# A nanobody at the helical face of a PIN-like protein

The starting design was a 115-residue nanobody (VHH) resting against a helical face and nearby loops of its target, a DUF5615 family PIN-like protein from Gammaproteobacteria.

Target sequence: MTGLRLLADENIAAPLVHVLRRANIDVIYVAEIASGITDDEVLEKARREGRLLLTEDKDFGELVFRMKRDLPGVIMLRLPIAPVEIYRSYVLSVLERYADKFSGCYTVIEQKRVRFRPLPTAGNGEL

Starting nanobody: QVQLQESGGGLVQPGGSLRLSCAASGSVSDIVFMGWYRQPPGKQREWVATIFKDPITLYADSVKGRFAISRDNAKNTVYLQMNDLKPEDTAVYYCNALKDGVMSWGQGTQVTVSS

Predicted structure:
């Protein structure tokens, strides 16, 4: 179950990206591409490449519902401050445990639960 | 507001086993996770294992496959089963719990692995 392909927005901490990559998860990290990339450009890149968007930005996550485009999926991290080693291991464990459930969903990873909410589609089912 | 009491430490030969216990008391509702850290002699405290309420278990690489964390919710107690112990596992082991963004710690229990 290492088929996850993610696009991490610039709000994701680099050490988390490194942990995910060491676990053989295919992550493109926006901070490595260019500063100043717009939210629309990030979403288009995720859509075009078939990548799940990984973000901590609630406003960015809500933008996804307004776009009315087929997106592969969104993973929102809503975790309180915790020791960084536990935080990174928890995120990795959730991603691995639920790897086959993120596609087509807006998923919120919280400290006590993982919530899956189907994404709206354009009604046609195709990009 | 969470009080933690460790027990089960001791002296053991390499390859041996120990089981640590950590009983939680006080304001124990809504604990996010409980777990273990250890402090080897002359070194910084390091993470060992964590168990979440939705029983996701997490381990440091150095103990994976040898240590197992478990929980008894009725007793508000977390256990660390330590197998195939090595001299480098010698440390003071601390139980911890996260609640309301605050980490609580026990007083520690000594584990010594020597021939």

Numbering runs sequentially along each chain and follows no antibody scheme. Residues belong to the nanobody unless marked as the target's.

CDR2 lay along the helix, with F52 against target I86 and Y90, I56 against target Y90 and R97, and L58 against target S89 and Y90. In the framework, W47 covered target E85, I86 and S89, and Y37 hydrogen-bonded to target E85. In CDR1, D30 formed a salt bridge with target K112, V32 met target Q111, and F33 met target I86. M103 of CDR3 rested on target P83.

Every structure here was predicted, and every verdict on binding was computed from those structures, not measured. Each variant was built on, and compared with, the best design so far, called the current lead.

## CDR1 and its neighbours

V32→W + F33→W enlarged the residues touching target Q111 and I86, respectively. The pair appeared detrimental to predicted binding. The variant could not be placed reliably on the target, perhaps because adjacent indole rings needed too much room.

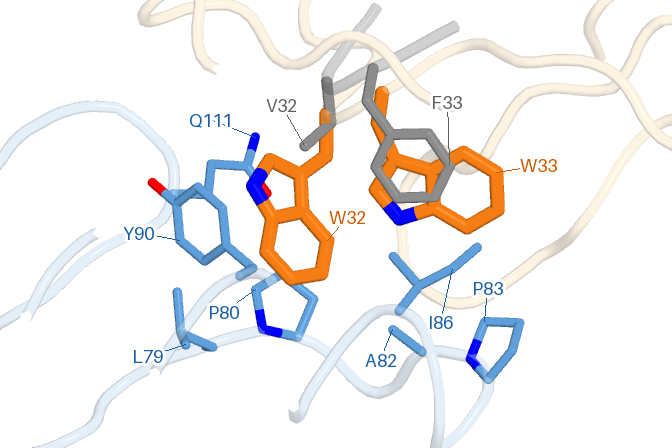
V32→W + F33→W, with old side chains in gray, new ones in orange, and target residues including P83, I86 and Q111 in blue. Throughout, dashed lines are the polar contacts of just the one model drawn; the description keeps to bonds found in a majority of the models.

F33→R + L98→F replaced the ring on target I86 and a CDR3 leucine that had no consistent contact. In the model, this likely disfavored complex formation. No dependable arrangement emerged. Arginine may have suited the nonpolar target I86 poorly, although its effect was not isolated.

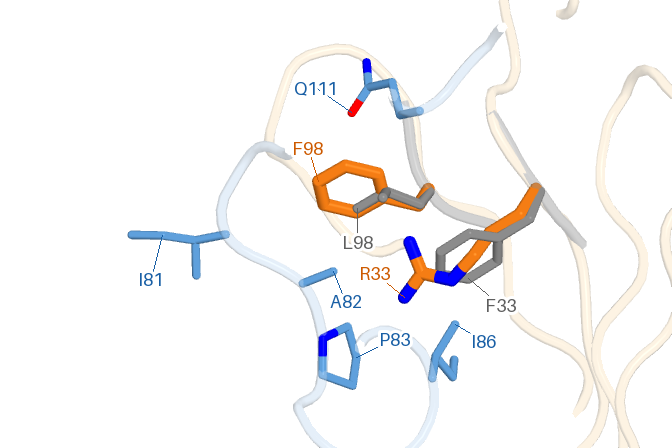
F33→R + L98→F laid onto the earlier design's pose, near target P83, I86 and Q111.

F33→I + L58→K changed the same ring and the leucine lying on target S89 and Y90. Predicted binding with these swaps worsened, and the nanobody's position became uncertain. Losing an aromatic surface or bringing a charge against the helix could each have contributed.

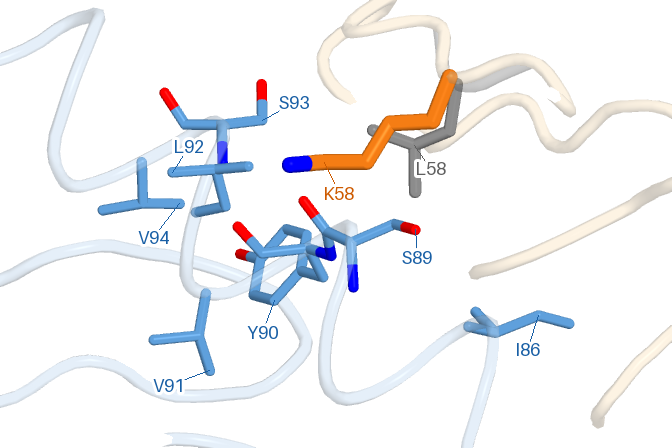
L58→K laid onto the earlier design's pose, near target S89, Y90 and S93.

V32→P + L58→I altered the contact with target Q111 and that with target S89 and Y90. The combination appeared detrimental to modelled binding and gave no trustworthy complex. Proline may have constrained CDR1, or isoleucine may have fitted the helix less well. The starting design remained the current lead.

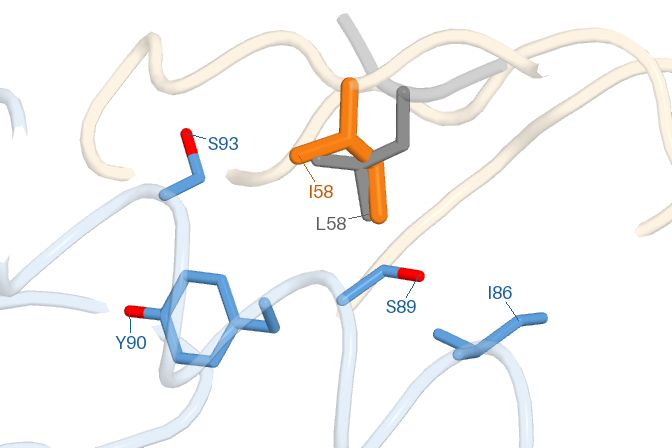
L58→I beside target I86, S89, Y90 and S93.

V32→I + D54→N lengthened the side chain on target Q111 and neutralized a CDR2 aspartate that grazed target R97 and Y98. By prediction, this likely favored complex formation by a wide margin, and both swaps entered the current lead. I32 reached target Q111 and K112, while N54 hydrogen-bonded to target Y90. Extra nonpolar surface and an amide able to donate as well as accept hydrogen bonds may both have helped.

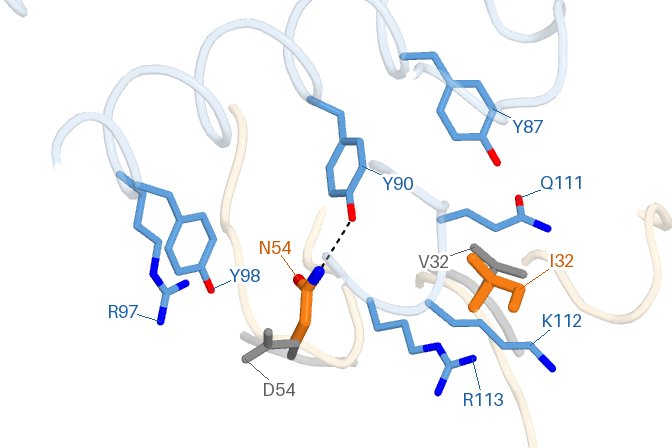
V32→I + D54→N among target Y90, R97, Y98, Q111 and K112.

## The surface facing target I86 and Y90

T50→G + L98→N removed a side chain that brushed target I86 and replaced one in faint contact with target Y87 and Q111. Computed binding with the pair worsened sharply, leaving no reliable placement. Those light contacts hardly explained so large a change, though glycine could have loosened the strand entering CDR2.

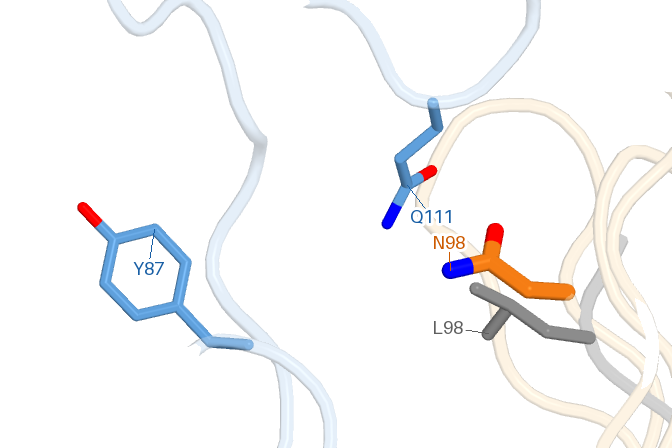
L98→N near target Y87 and Q111.

I56→L + L58→R changed the residues lying on target Y90, which also touched target R97 and S89, respectively. The swaps appeared strongly detrimental to predicted binding, and the complex was poorly defined. A long, charged arginine may have disrupted packing along the helix, as might the shifted branch at position 56.

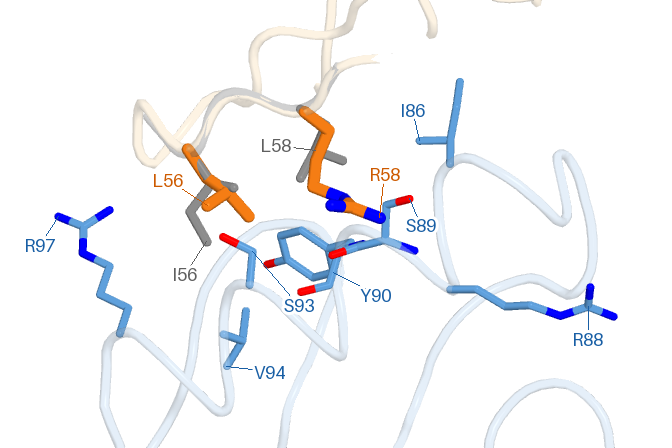
I56→L + L58→R laid onto the earlier design's pose, near target S89, Y90 and R97.

N54→D + I56→E put acids in place of the hydrogen-bond partner of target Y90 and the isoleucine against target Y90 and R97. In the model, this likely disfavored complex formation heavily. No clear binding mode remained. Any attraction to target R97 was presumably too weak to repay the lost packing and the cost of stripping water from carboxylates.

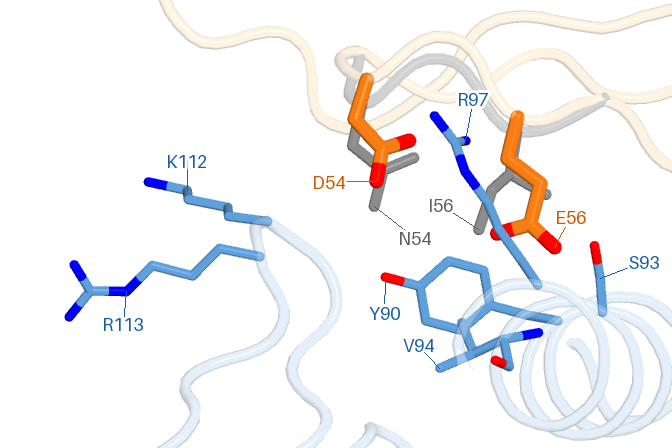
N54→D + I56→E laid onto the earlier design's pose, near target Y90, R97 and K112.

I32→V + N54→G shortened the residue on target Q111 and K112 and removed the amide bonded to target Y90. Predicted binding with this variant worsened. V32 kept the same partners, whereas G54 lost the hydrogen bond and only skimmed target K112. That suggested, without proving, that position 54 mattered more.

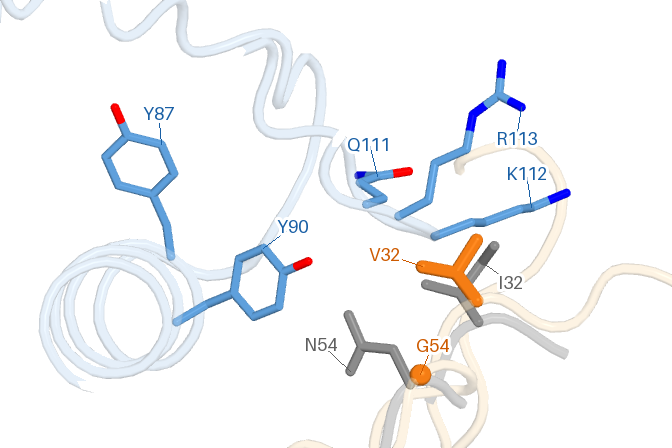
I32→V + N54→G beside target Y90, Q111 and K112.

F52→Y + L98→P added a hydroxyl to the ring nestled among target I86, Y87 and Y90, and replaced the leucine grazing target Y87 and Q111. The pair appeared highly detrimental to computed binding, with no credible placement. Burying the hydroxyl may have been costly, or proline may have distorted CDR3.

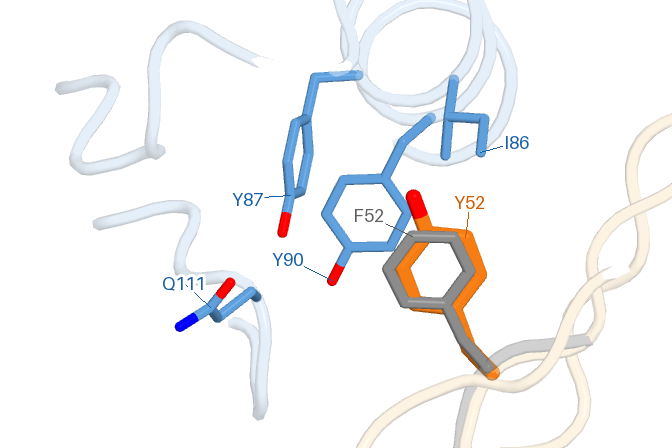
F52→Y laid onto the earlier design's pose, among target I86, Y87 and Y90.

F52→L changed only that ring against target I86, Y87 and Y90. The prediction was that it likely disfavored complex formation severely, and the nanobody had no well-defined position. Since leucine is also hydrophobic, the site probably needed the size and flat face of phenylalanine.

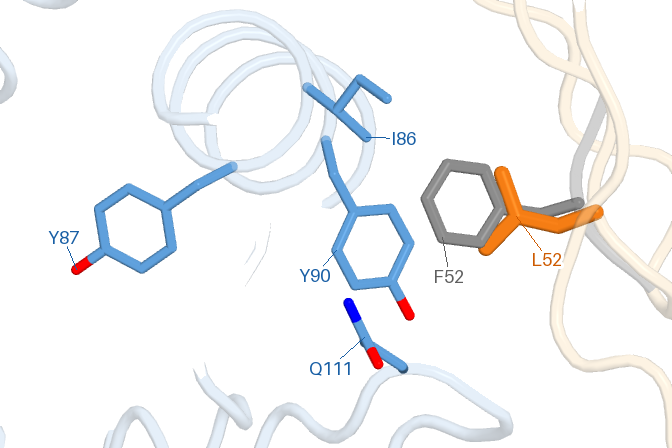
F52→L among target I86, Y87, Y90 and Q111.

## The CDR2 turn

P55→G + T57→I replaced residues that made no lasting contact with the target. Predicted binding with these swaps improved, and the variant became the current lead. G55 just brushed target R97, and I57 still had no regular partner, so contacts did not explain the gain. Glycine may have relaxed the turn, or isoleucine may have steadied the adjoining strand.

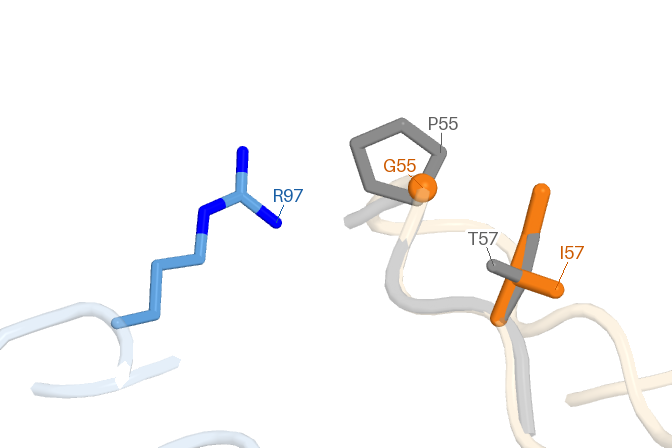
P55→G + T57→I near target R97.

K53→V changed another residue without a consistent target partner. It appeared detrimental to modelled binding. V53 settled against target K112, and D30 gained a salt bridge to that lysine. However, F33 lost its packing with target P83, T50 with target I86, and F52 with target Y87. The new contacts at the edge were apparently worth less than the nonpolar ones given up.

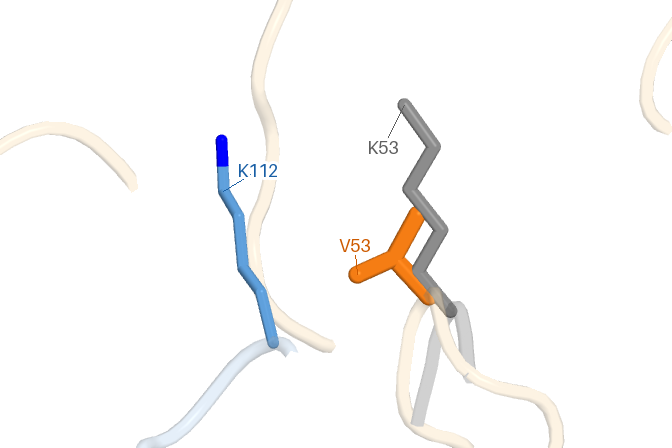
K53→V beside target K112.

N54→E + L98→Q replaced the amide bonded to target Y90 and the leucine lightly touching target Y87 and Q111. As computed, this likely disfavored complex formation greatly. No reliable geometry emerged. Glutamate, longer and charged, may have failed to reproduce the asparagine's bond, though a polar residue at position 98 could also have hurt.

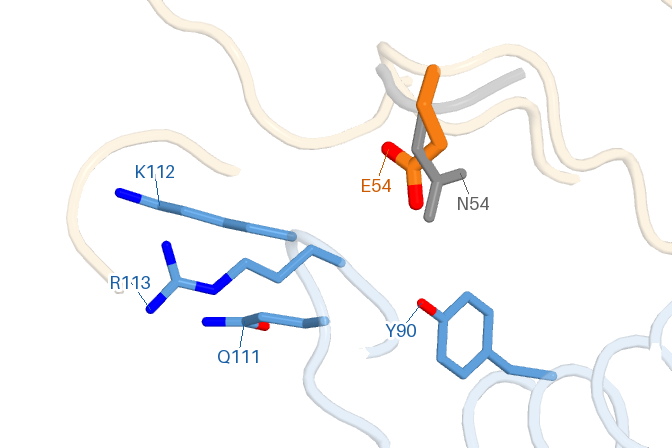
N54→E laid onto the earlier design's pose, near target Y90, K112 and R113.

F33→T + G55→S removed the ring spanning target P83 and I86 and added a side chain where glycine brushed target R97. Predicted binding with the pair worsened greatly, and its orientation was unresolved. Threonine probably covered the nonpolar patch poorly, while serine may have restricted the turn.

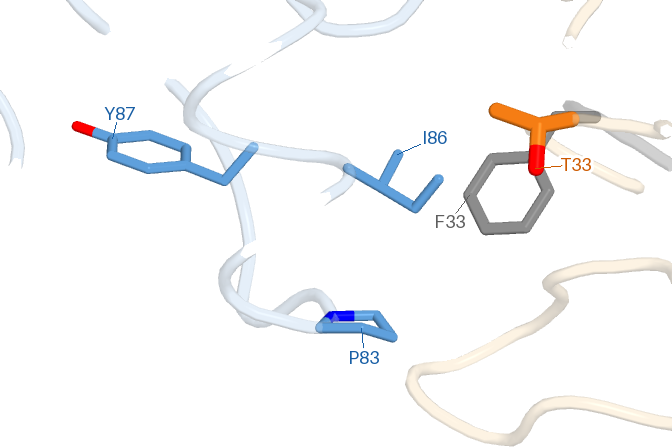
F33→T beside target P83, I86 and Y87.

## CDR2 along the target helix

L58→V shortened the side chain lying across target I86, S89 and Y90. It appeared beneficial to predicted binding and was carried into the current lead. V58 packed only against target S89, and Y37 lost its hydrogen bond to target E85, but I56 now reached target V94. The smaller residue may have let CDR2 settle more favorably along the helix.

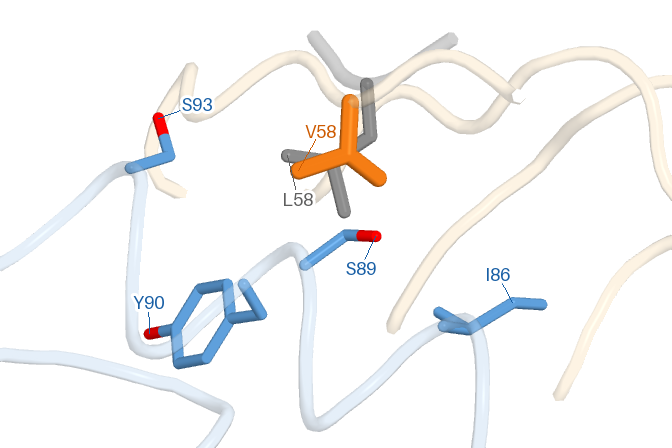
L58→V beside target I86, S89, Y90 and S93.

T50→K + N54→M replaced the threonine now resting on target I86 and the asparagine that bonded to target Y90 and leaned on target K112. In the model, this likely disfavored complex formation strongly, leaving no convincing arrangement. Lysine may have crowded a nonpolar contact, and methionine was a poor substitute for a hydrogen-bonding amide.

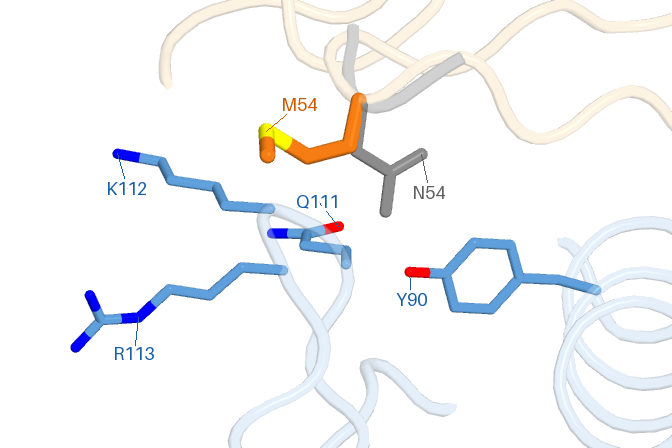
N54→M laid onto the earlier design's pose, near target Y90, Q111 and K112.

N54→S + G55→L shortened that same partner of target Y90 and K112 and enlarged the glycine skimming target R97. Predicted binding with these swaps worsened. S54 only grazed target Y90, R97 and K112, and L55 made just a glancing contact with target R97. Serine was probably too short to keep the hydrogen bond, while leucine may have stiffened the turn for little return.

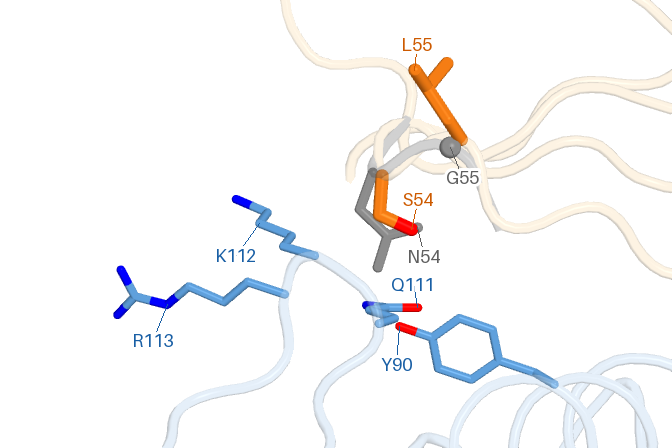
N54→S + G55→L near target Y90, Q111, K112 and R113.

## The whole interface

The best design carried V32→I + D54→N + P55→G + T57→I + L58→V. It was predicted to bind far better than the start, with a confidently modelled interface.

Final nanobody: QVQLQESGGGLVQPGGSLRLSCAASGSVSDIIFMGWYRQPPGKQREWVATIFKNGIIVYADSVKGRFAISRDNAKNTVYLQMNDLKPEDTAVYYCNALKDGVMSWGQGTQVTVSS

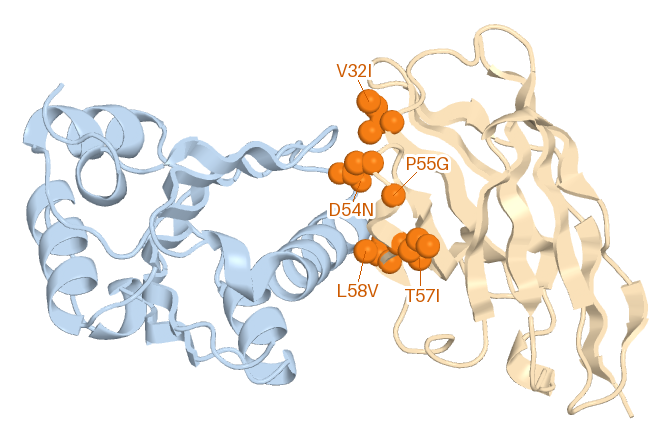
The final complex, with the target in pale blue, the nanobody in pale orange, and side chains that differ from the start as orange spheres.

The predictions favored nonpolar cover over target P83, I86, Y87 and Y90. The clearest requirement was phenylalanine at position 52, where leucine alone caused a large loss. Aromatic F33, small T50 and branched I56 also seemed worth keeping, although they were changed only in pairs. Y37, W47 and M103 completed this surface but were never varied.

Around that core, the predictions favored asparagine at 54 to bond with target Y90, together with isoleucine at 32 against target Q111 and K112. They preferred compact valine at 58, and glycine at 55 paired with isoleucine at 57.

They disfavored every variant that introduced a charge at 33, 50, 54, 56 or 58, or that replaced L98, although each of those carried a second swap. They also argued against valine at 53, which gained contact with target K112 while giving up packing on the nonpolar core.